The surface in question is one face of a host attachment protein from Ciceribacter, where neighbouring β-strands meet a loop that runs into a helix. The binder is a 69-residue minibinder that lays its first helix, and part of its second, over this face.

Target sequence: MSRIVIGRKAWVVVCDGGKALFLRNDGDADLVNLTVADHMGQHVEATRDLGVDQPGRAFSSAGTHRSAMGETDWHDQAETDFLKEIAEKVSELVEAHEIKALILVAPPRALGILRDALDGLPEGVIRAEVAKDMVKETVPEIEKHLASLE

On the strands, the target offers greasy side chains (A20, L21, L34, V36, M40) beside polar or charged ones (K19, T35, H39). N33 sits in a loop next to them. The second loop, V135 to T138, includes K136 and E137, and the helix after it begins with V139, P140 and E141. A binder here has to satisfy both oily and charged neighbours, as well as exposed backbone.

Starting binder: SAEYILRRYQNELKQFAFILSDMDEEQYEKLKALLERIKAVEPSPELQPLKDFNIRFAEELIRIYEENQ

This is the structural model for those sequences.
Amino acid sequence: MSRIVIGRKAWVVVCDGGKALFLRNDGDADLVNLTVADHMGQHVEATRDLGVDQPGRAFSSAGTHRSAMGETDWHDQAETDFLKEIAEKVSELVEAHEIKALILVAPPRALGILRDALDGLPEGVIRAEVAKDMVKETVPEIEKHLASLE
Amino acid sequence: SAEYILRRYQNELKQFAFILSDMDEEQYEKLKALLERIKAVEPSPELQPLKDFNIRFAEELIRIYEENQ
């Protein structure tokens, strides 16, 4: 297993069946600095008044209303649909040449669905897959975990 | 630099905003600790608005969490 190298402008997508955080390394491989480039699955109304302007993509009604479901069945079609929407966004960013290197971080089932949905990506774009739910971890914790692999 | 640190803290605040609806007590304690770290930064005058924004951002997230307990 190769070490995970997070090069300059590499993307790290951290997600589960209801939320996705799109991070980009604005540092380099030696001094990693993951910044929030985008997110899916949640609206944060409180930050509107403060001028926080990170774009969020409104998702289908199933994705955007998932919080009301709580600890619902992992086989829920809504979760699968959300993961496919994440894959569509990744594919769009790759086609637009925004993503050239990608690391996927997700729970094992979500990762399997994402891997299948992303089968058509050019070889070498996906540099690593980390089978762990880190959606609630802080950015420094994510950076530290990725640096400790291998 | 103070700018780098404050921008990294703002990045963390965006992440807390992202998980706000599902935040638990452990994450709430981390958010409060982050606010104290932001307050401890002593930036140049031109960076004071960035610090002030981060404080208001963190305080608003804390307020929302506490209102929903």

Everything below, poses and outcomes alike, is inferred from predicted structures; nothing has been measured. Each mutant is compared with the reference, the best design so far. The first reference is the starting binder, whose predicted placement is too uncertain to assign contacts to its residues.

## Mutant 1: I19->K

This swap sits near the end of the binder's first helix and replaces a branched, greasy side chain with a long, positively charged one. What I19 touches in the reference can't be read reliably. The mutant is expected to be a weaker binder, and the reference stays. K19 has no dependable contacts either. A likely reason is that a charged lysine is costlier to bury than isoleucine.

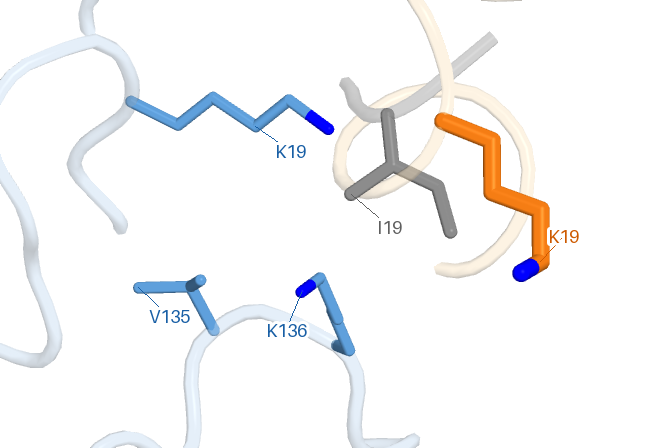
Close-up of I19->K, with the old side chain in gray, the new one in orange and the target's K19, V135 and K136 in blue. Only one of the repeated predictions is pictured each time, with dashes for its possible hydrogen bonds; only those that persist from model to model count as bonds in the text.

## Mutant 2: Y4->D/F16->D

Two aromatic residues on the binder's first helix become aspartates. The contacts of Y4 and F16 are unresolved in the reference. The pair is predicted to be damaging, so the reference is unchanged. No reliable contacts appear for either aspartate. Trading two large rings for small acids probably removes useful greasy surface, but the double swap can't say which position matters.

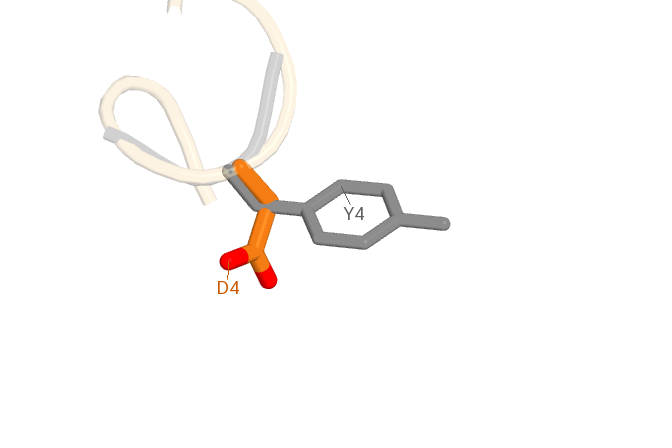
Close-up of Y4->D, with the old binder laid onto the new pose and no target residue close enough to be drawn.

## Mutant 3: R8->F

R8, also on the first helix, gives up its positive charge for a flat aromatic ring. Its partners in the reference are not yet clear. Predicted binding is weaker, and the swap is dropped. F8 finds no dependable contact, and the loss of the charge is a plausible cause.

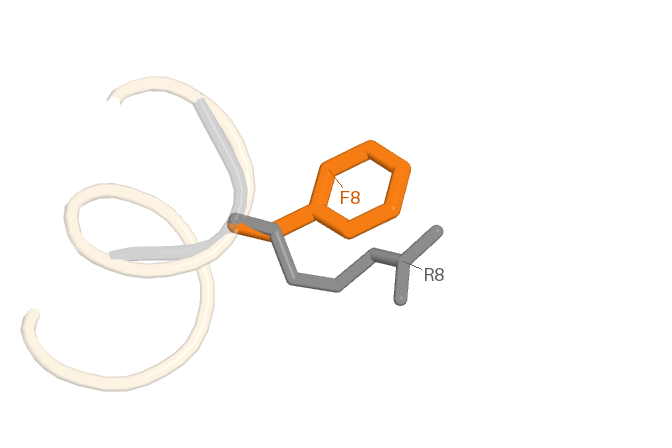
Close-up of R8->F, with the old binder laid onto the new pose and no target residue close enough to be drawn.

## Mutant 4: E12->M/K14->E

On the same helix, E12 loses its negative charge to methionine while K14 changes from positive to negative. Neither old residue has an assignable contact. Together the swaps are predicted to be tolerated, with no real change, and the reference is kept. The new side chains can't be placed with confidence, so the contacts offer no explanation.

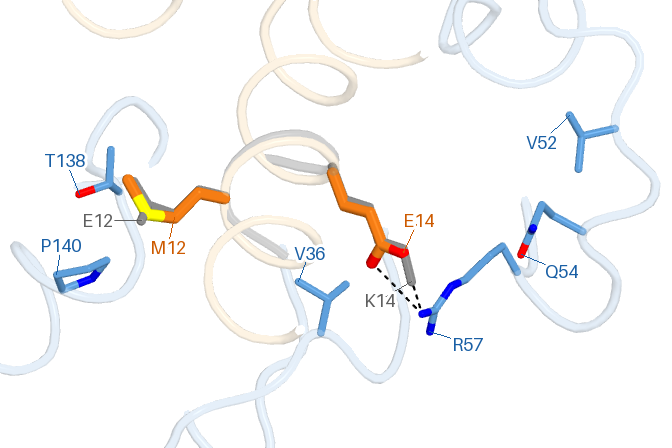
Close-up of E12->M/K14->E, with the target's V36, V52, Q54, R57, T138 and P140 drawn.

## Mutant 5: R8->N

Position 8 is tried again, this time with a short, neutral, polar side chain. R8 still has no contacts that can be trusted. The mutant is expected to be a weaker binder than the reference, which stands. N8 is no better placed. As with phenylalanine, the positive charge is gone, and that may be what hurts.

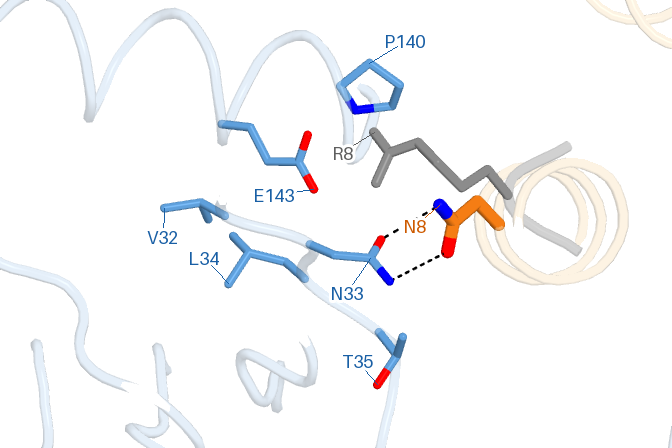
Close-up of R8->N, with the target's V32, N33, L34, T35, P140 and E143 drawn.

## Mutant 6: Q15->T/K14->E

K14->E returns, now beside a swap that shortens Q15 to threonine. The reference shows no dependable contacts for either residue. The outcome is level with the reference, so the pair is predicted to be tolerated but isn't carried forward. Contacts remain unresolved and can't explain the result.

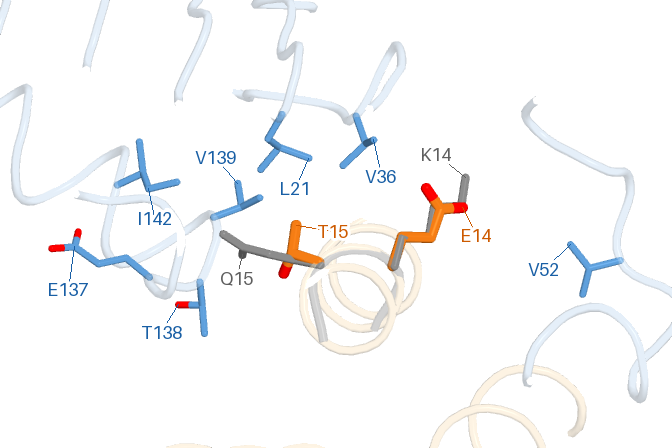
Close-up of Q15->T/K14->E, with the target's L21, V36, V52, E137, T138, V139 and I142 drawn.

## Mutant 7: Q27->L

The change moves to the binder's second helix, where polar Q27, with no assignable contact, becomes leucine. This swap is predicted to be advantageous by a plain margin, and the mutant becomes the reference. L27 now rests against the target's K136. Leucine probably suits the spot because it can lie along the greasy part of a lysine side chain.

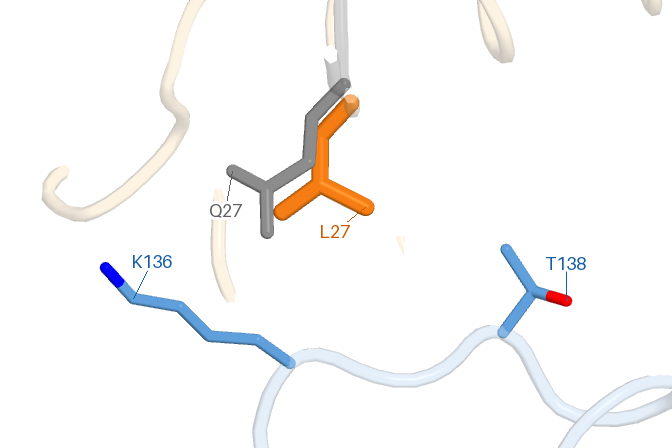
Close-up of Q27->L, with the target's K136 and T138 drawn.

## Mutant 8: R8->Q

In the new reference, R8 can be read: it hydrogen-bonds to the target's N33 and forms a salt bridge with the target's E143. Glutamine keeps some length and polarity but not the charge. Predicted binding is weaker, and R8 stays. Q8 has no reliable contacts. A neutral side chain can't replace the salt bridge, which probably accounts for the loss.

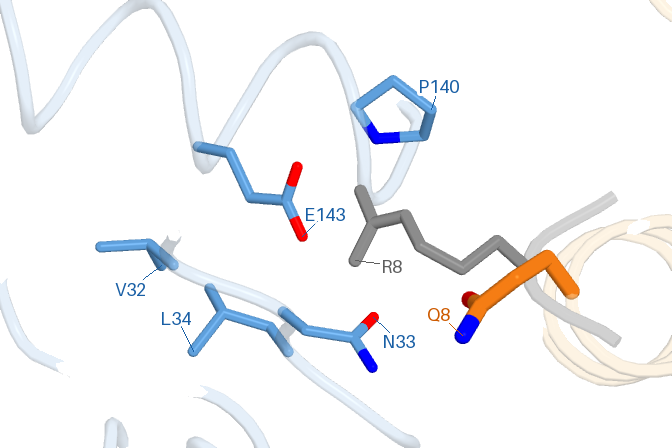
Close-up of R8->Q, with the target's V32, N33, L34, P140 and E143 drawn.

## Mutant 9: R37->K

R37 lies on the second helix and makes no lasting contact with the target. Lysine preserves its positive charge. The swap is predicted to be tolerated, with binding about level, and the reference is retained. K37 makes no lasting contact either, which fits a conservative change away from the interface.

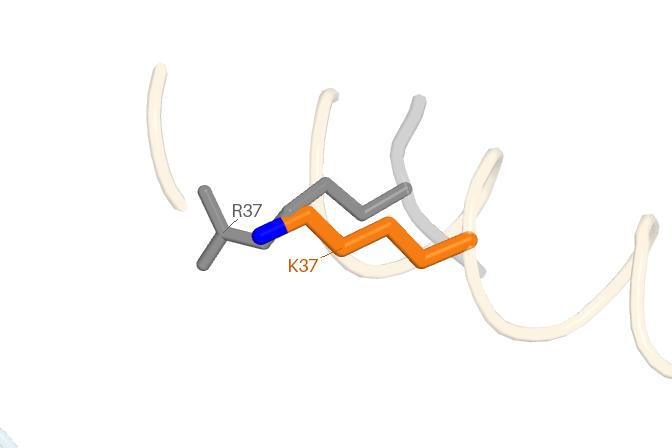
Close-up of R37->K, with no target residue close enough to be drawn.

## Mutant 10: N11->W/S21->N

N11, on the first helix, uses its side chain to hydrogen-bond to the backbone of the target's L34 and V36, and it also packs against T35. S21, in the loop between the binder's helices, hydrogen-bonds to the target's K19 and Q42. The double swap is predicted to be badly damaging, and the reference holds. Neither new residue has a trustworthy placement. Tryptophan's bulk may not fit where the smaller asparagine did, though the contribution of S21->N can't be separated.

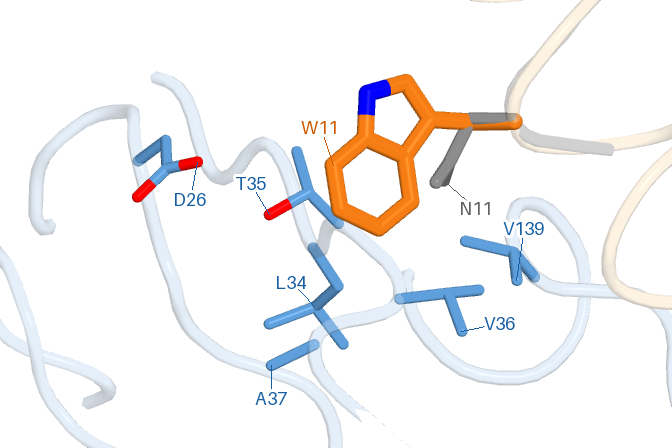
Close-up of N11->W, laid onto the earlier design's pose, with the target's D26, L34, T35, V36, A37 and V139 drawn.

## Mutant 11: F18->D

F18 is a broad contact on the first helix, packing against the target's K19, A20, L21, H39 and M40. Aspartate is small and negatively charged. The mutant is expected to be a much weaker binder, so F18 remains. D18 keeps no contact that can be relied on. An acid can't supply the ring's greasy surface, the likely reason for so large a drop.

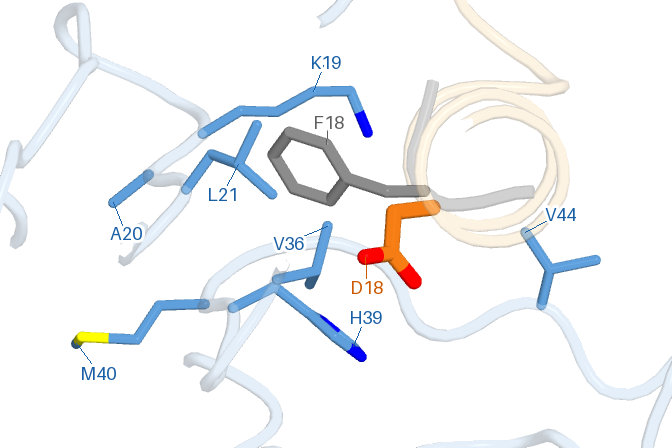
Close-up of F18->D, laid onto the earlier design's pose, with the target's K19, A20, L21, V36, H39, M40 and V44 drawn.

## Mutant 12: Y4->L

Near the start of the first helix, Y4 only grazes the target's N33. Leucine removes the ring and its hydroxyl. Predicted binding hardly moves, and the reference is left as it was. L4 has no lasting contact, so there was probably little at this position to lose.

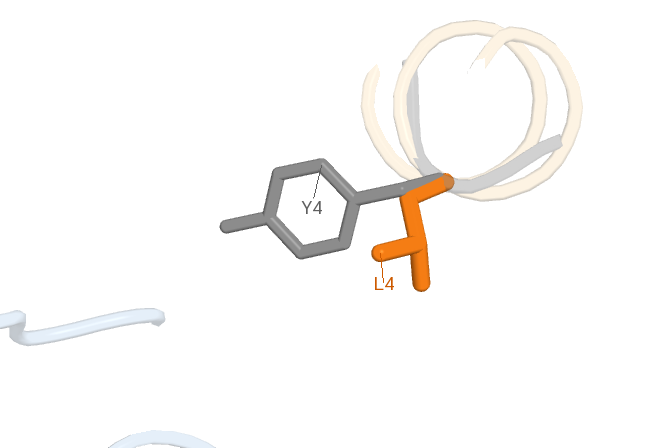
Close-up of Y4->L, with the old binder laid onto the new pose and no target residue close enough to be drawn.

## Mutant 13: Q15->H

Q15 packs against the target's L21, T138 and V139, and its side chain hydrogen-bonds to the backbone of E137. Histidine brings an aromatic ring that is still polar. Predicted binding is much stronger, and this mutant becomes the reference. H15 keeps L21 and V139, and its side chain now hydrogen-bonds to the backbone of both V135 and E137. Packing on T138 goes, as do the contacts of the binder's F18 with L21 and F53 with L50. A ring that can also hydrogen-bond may suit this mixed patch, though the contact changes look modest for so large a gain.

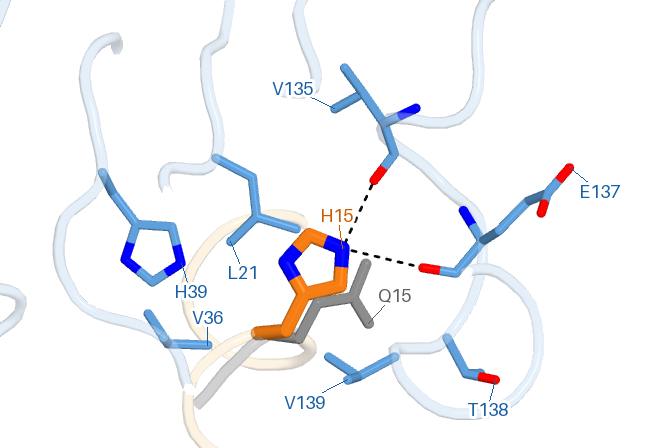
Close-up of Q15->H, with the target's L21, V36, H39, V135, E137, T138 and V139 drawn.

## Mutant 14: K14->A

K14 lightly brushes the target's H39. Alanine cuts the side chain to a stub and removes its charge. The mutant is predicted to be damaging by a plain margin, and K14 stays. A14 still brushes H39, so the listed contacts don't explain the loss.

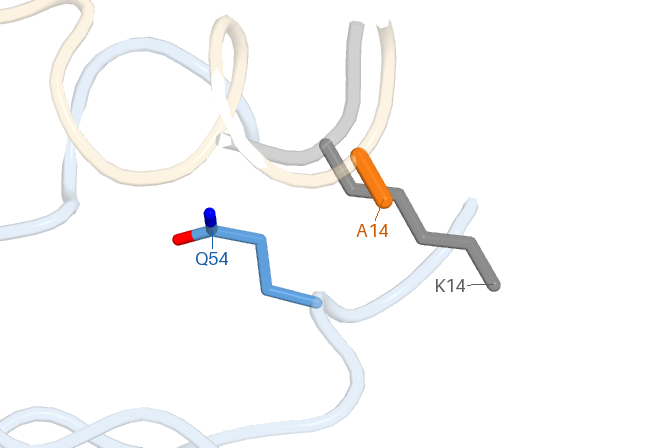
Close-up of K14->A, with the target's Q54 drawn.

## Mutant 15: F18->Y/L27->E

F18 packs against the target's K19, H39, M40 and H43, while L27 lies on K136. One swap adds a hydroxyl to the ring, and the other turns a greasy side chain into an acid. Together they are expected to give a far weaker binder, so neither is kept. Both new residues lack a dependable placement. Added polarity at two greasy contacts is a reasonable suspect, but the blame can't be divided.

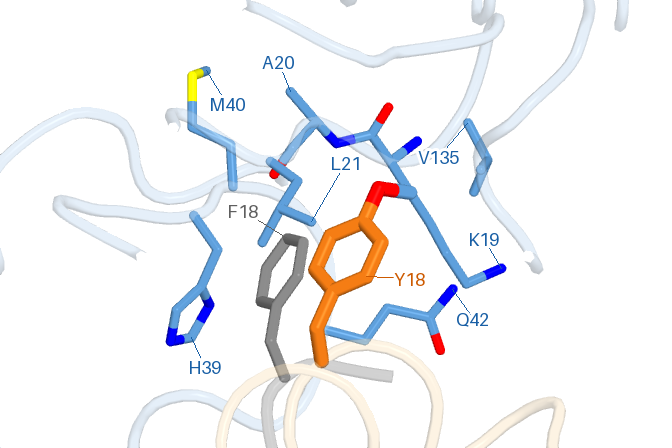
Close-up of F18->Y, with the target's K19, A20, L21, H39, M40, Q42 and V135 drawn.

## Mutant 16: K14->L/H15->Q

K14 again only brushes H39. H15 packs on the target's L21 and V139 and hydrogen-bonds to the backbone of V135 and E137. Here K14 becomes greasy and H15 reverts to glutamine. Predicted binding is far weaker, and the reference survives. L14 skims V52. Q15 regains T138 and hydrogen-bonds to the backbone of E137 and V139. The binder's F18 reaches L21 and its F57 reaches L50, but K30 leaves E141. Losing the ring at position 15 may contribute, yet the contacts are mixed and the swaps aren't separated.

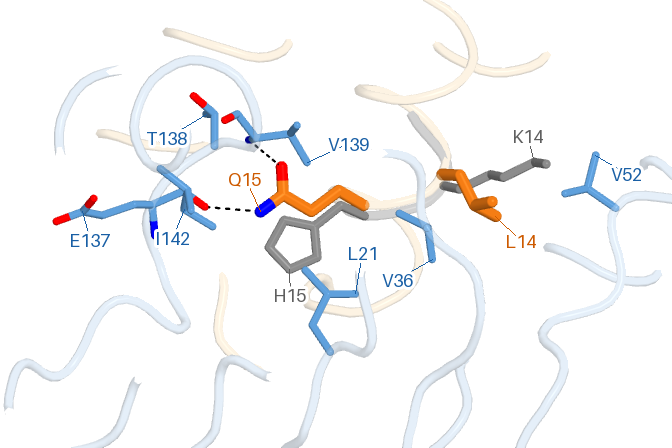
Close-up of K14->L/H15->Q, with the target's L21, V36, V52, E137, T138, V139 and I142 drawn.

## Mutant 17: R8->Q/H15->F

R8 holds the target's N33 by a hydrogen bond and E143 by a salt bridge, while H15 has the contacts just described for the reference. The pair removes a charge and replaces histidine with a fully greasy ring. It is predicted to be strongly advantageous and becomes the reference. Q8 merely grazes N33, whereas F15 packs across K136, E137 and T138. Elsewhere, the binder's K14 gains V36, F18 gains L21 and I19 gains the target's K19; F16 loses T138, F18 loses M40 and K30 loses E141. The larger greasy ring may favour the loop, but this pair alone doesn't isolate it.

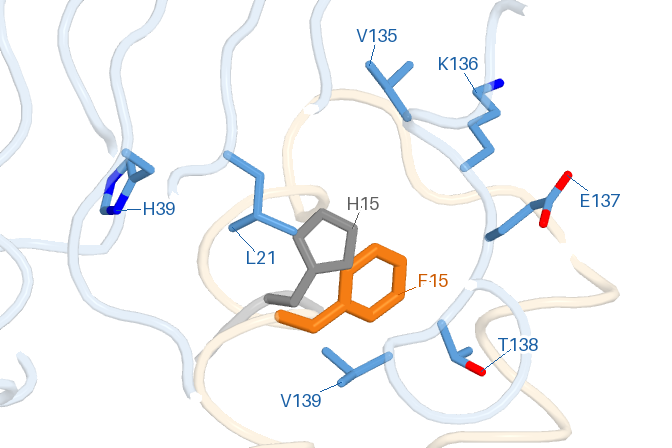
Close-up of H15->F, with the target's L21, H39, V135, K136, E137, T138 and V139 drawn.

## Mutant 18: F15->S

F15, now packed on the target's K136, E137 and T138, is cut down to a small polar serine. The swap is predicted to be severely damaging, and the reference keeps its phenylalanine. S15 has no dependable contact. Serine lacks the ring's greasy surface, which probably explains the fall.

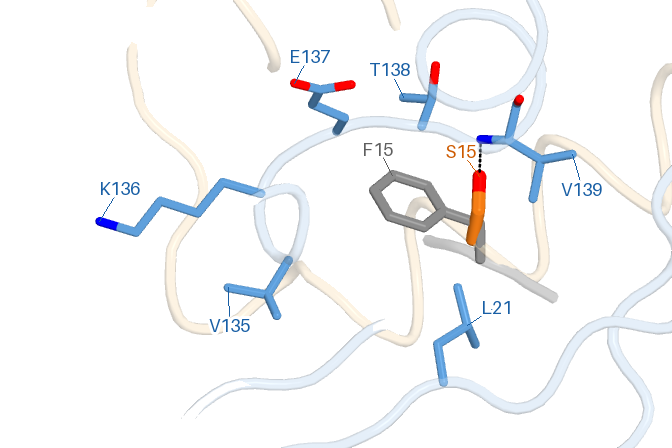
Close-up of F15->S, with the target's L21, V135, K136, E137, T138 and V139 drawn.

## What this target wants

The best design overall is mutant 17, which differs from the starting binder by R8->Q, Q15->F and Q27->L. It is predicted to bind far more strongly than the start, with a confidently placed interface.

Final binder: SAEYILRQYQNELKFFAFILSDMDEELYEKLKALLERIKAVEPSPELQPLKDFNIRFAEELIRIYEENQ

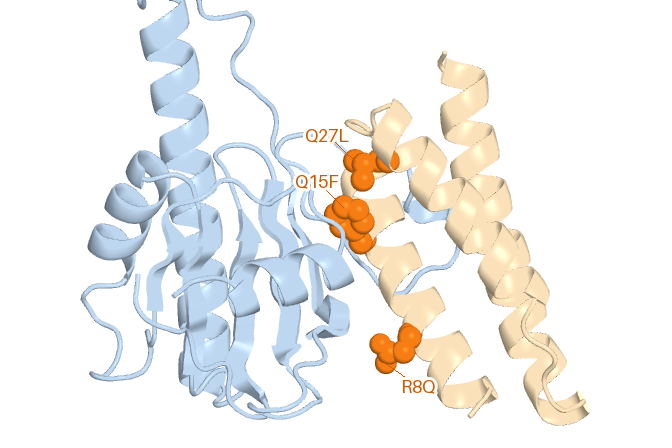
The whole final complex, with the target in pale blue, the binder in pale orange and the side chains that differ from the start as orange spheres.

The predictions favor an aromatic side chain at position 15, against the loop around K136 to T138. Histidine improves on glutamine there, and serine in place of phenylalanine is costly. Position 18 wants a greasy ring over the target's K19, A20, L21 and H39. Aspartate fails there, while tyrosine was tried only alongside another swap. Position 19 favors isoleucine, which packs on the target's K19 and K136, over lysine. At position 27, leucine against K136 is preferred to glutamine.

Polar contacts complete the interface. N11 is worth keeping for its side-chain hydrogen bonds to the backbone of L34 and V36, although its replacement was tested only in a pair. In the loop, S21 hydrogen-bonds to the target's K19, and D22 forms a salt bridge with that lysine and a backbone hydrogen bond to K136. On the second helix, K30 pairs with E141. D22 and K30 were never varied, so their value is inferred from contacts alone.

Position 8 depends on context: every single swap away from arginine looks harmful, yet glutamine is accepted alongside F15. Position 14 is also unsettled, since alanine hurts but glutamate passes in two pairs. Positions 4 and 37 tolerate the single swaps tried. Above all, the predictions advise against putting acids or small polar groups where the greasy contacts at 15 and 18 belong.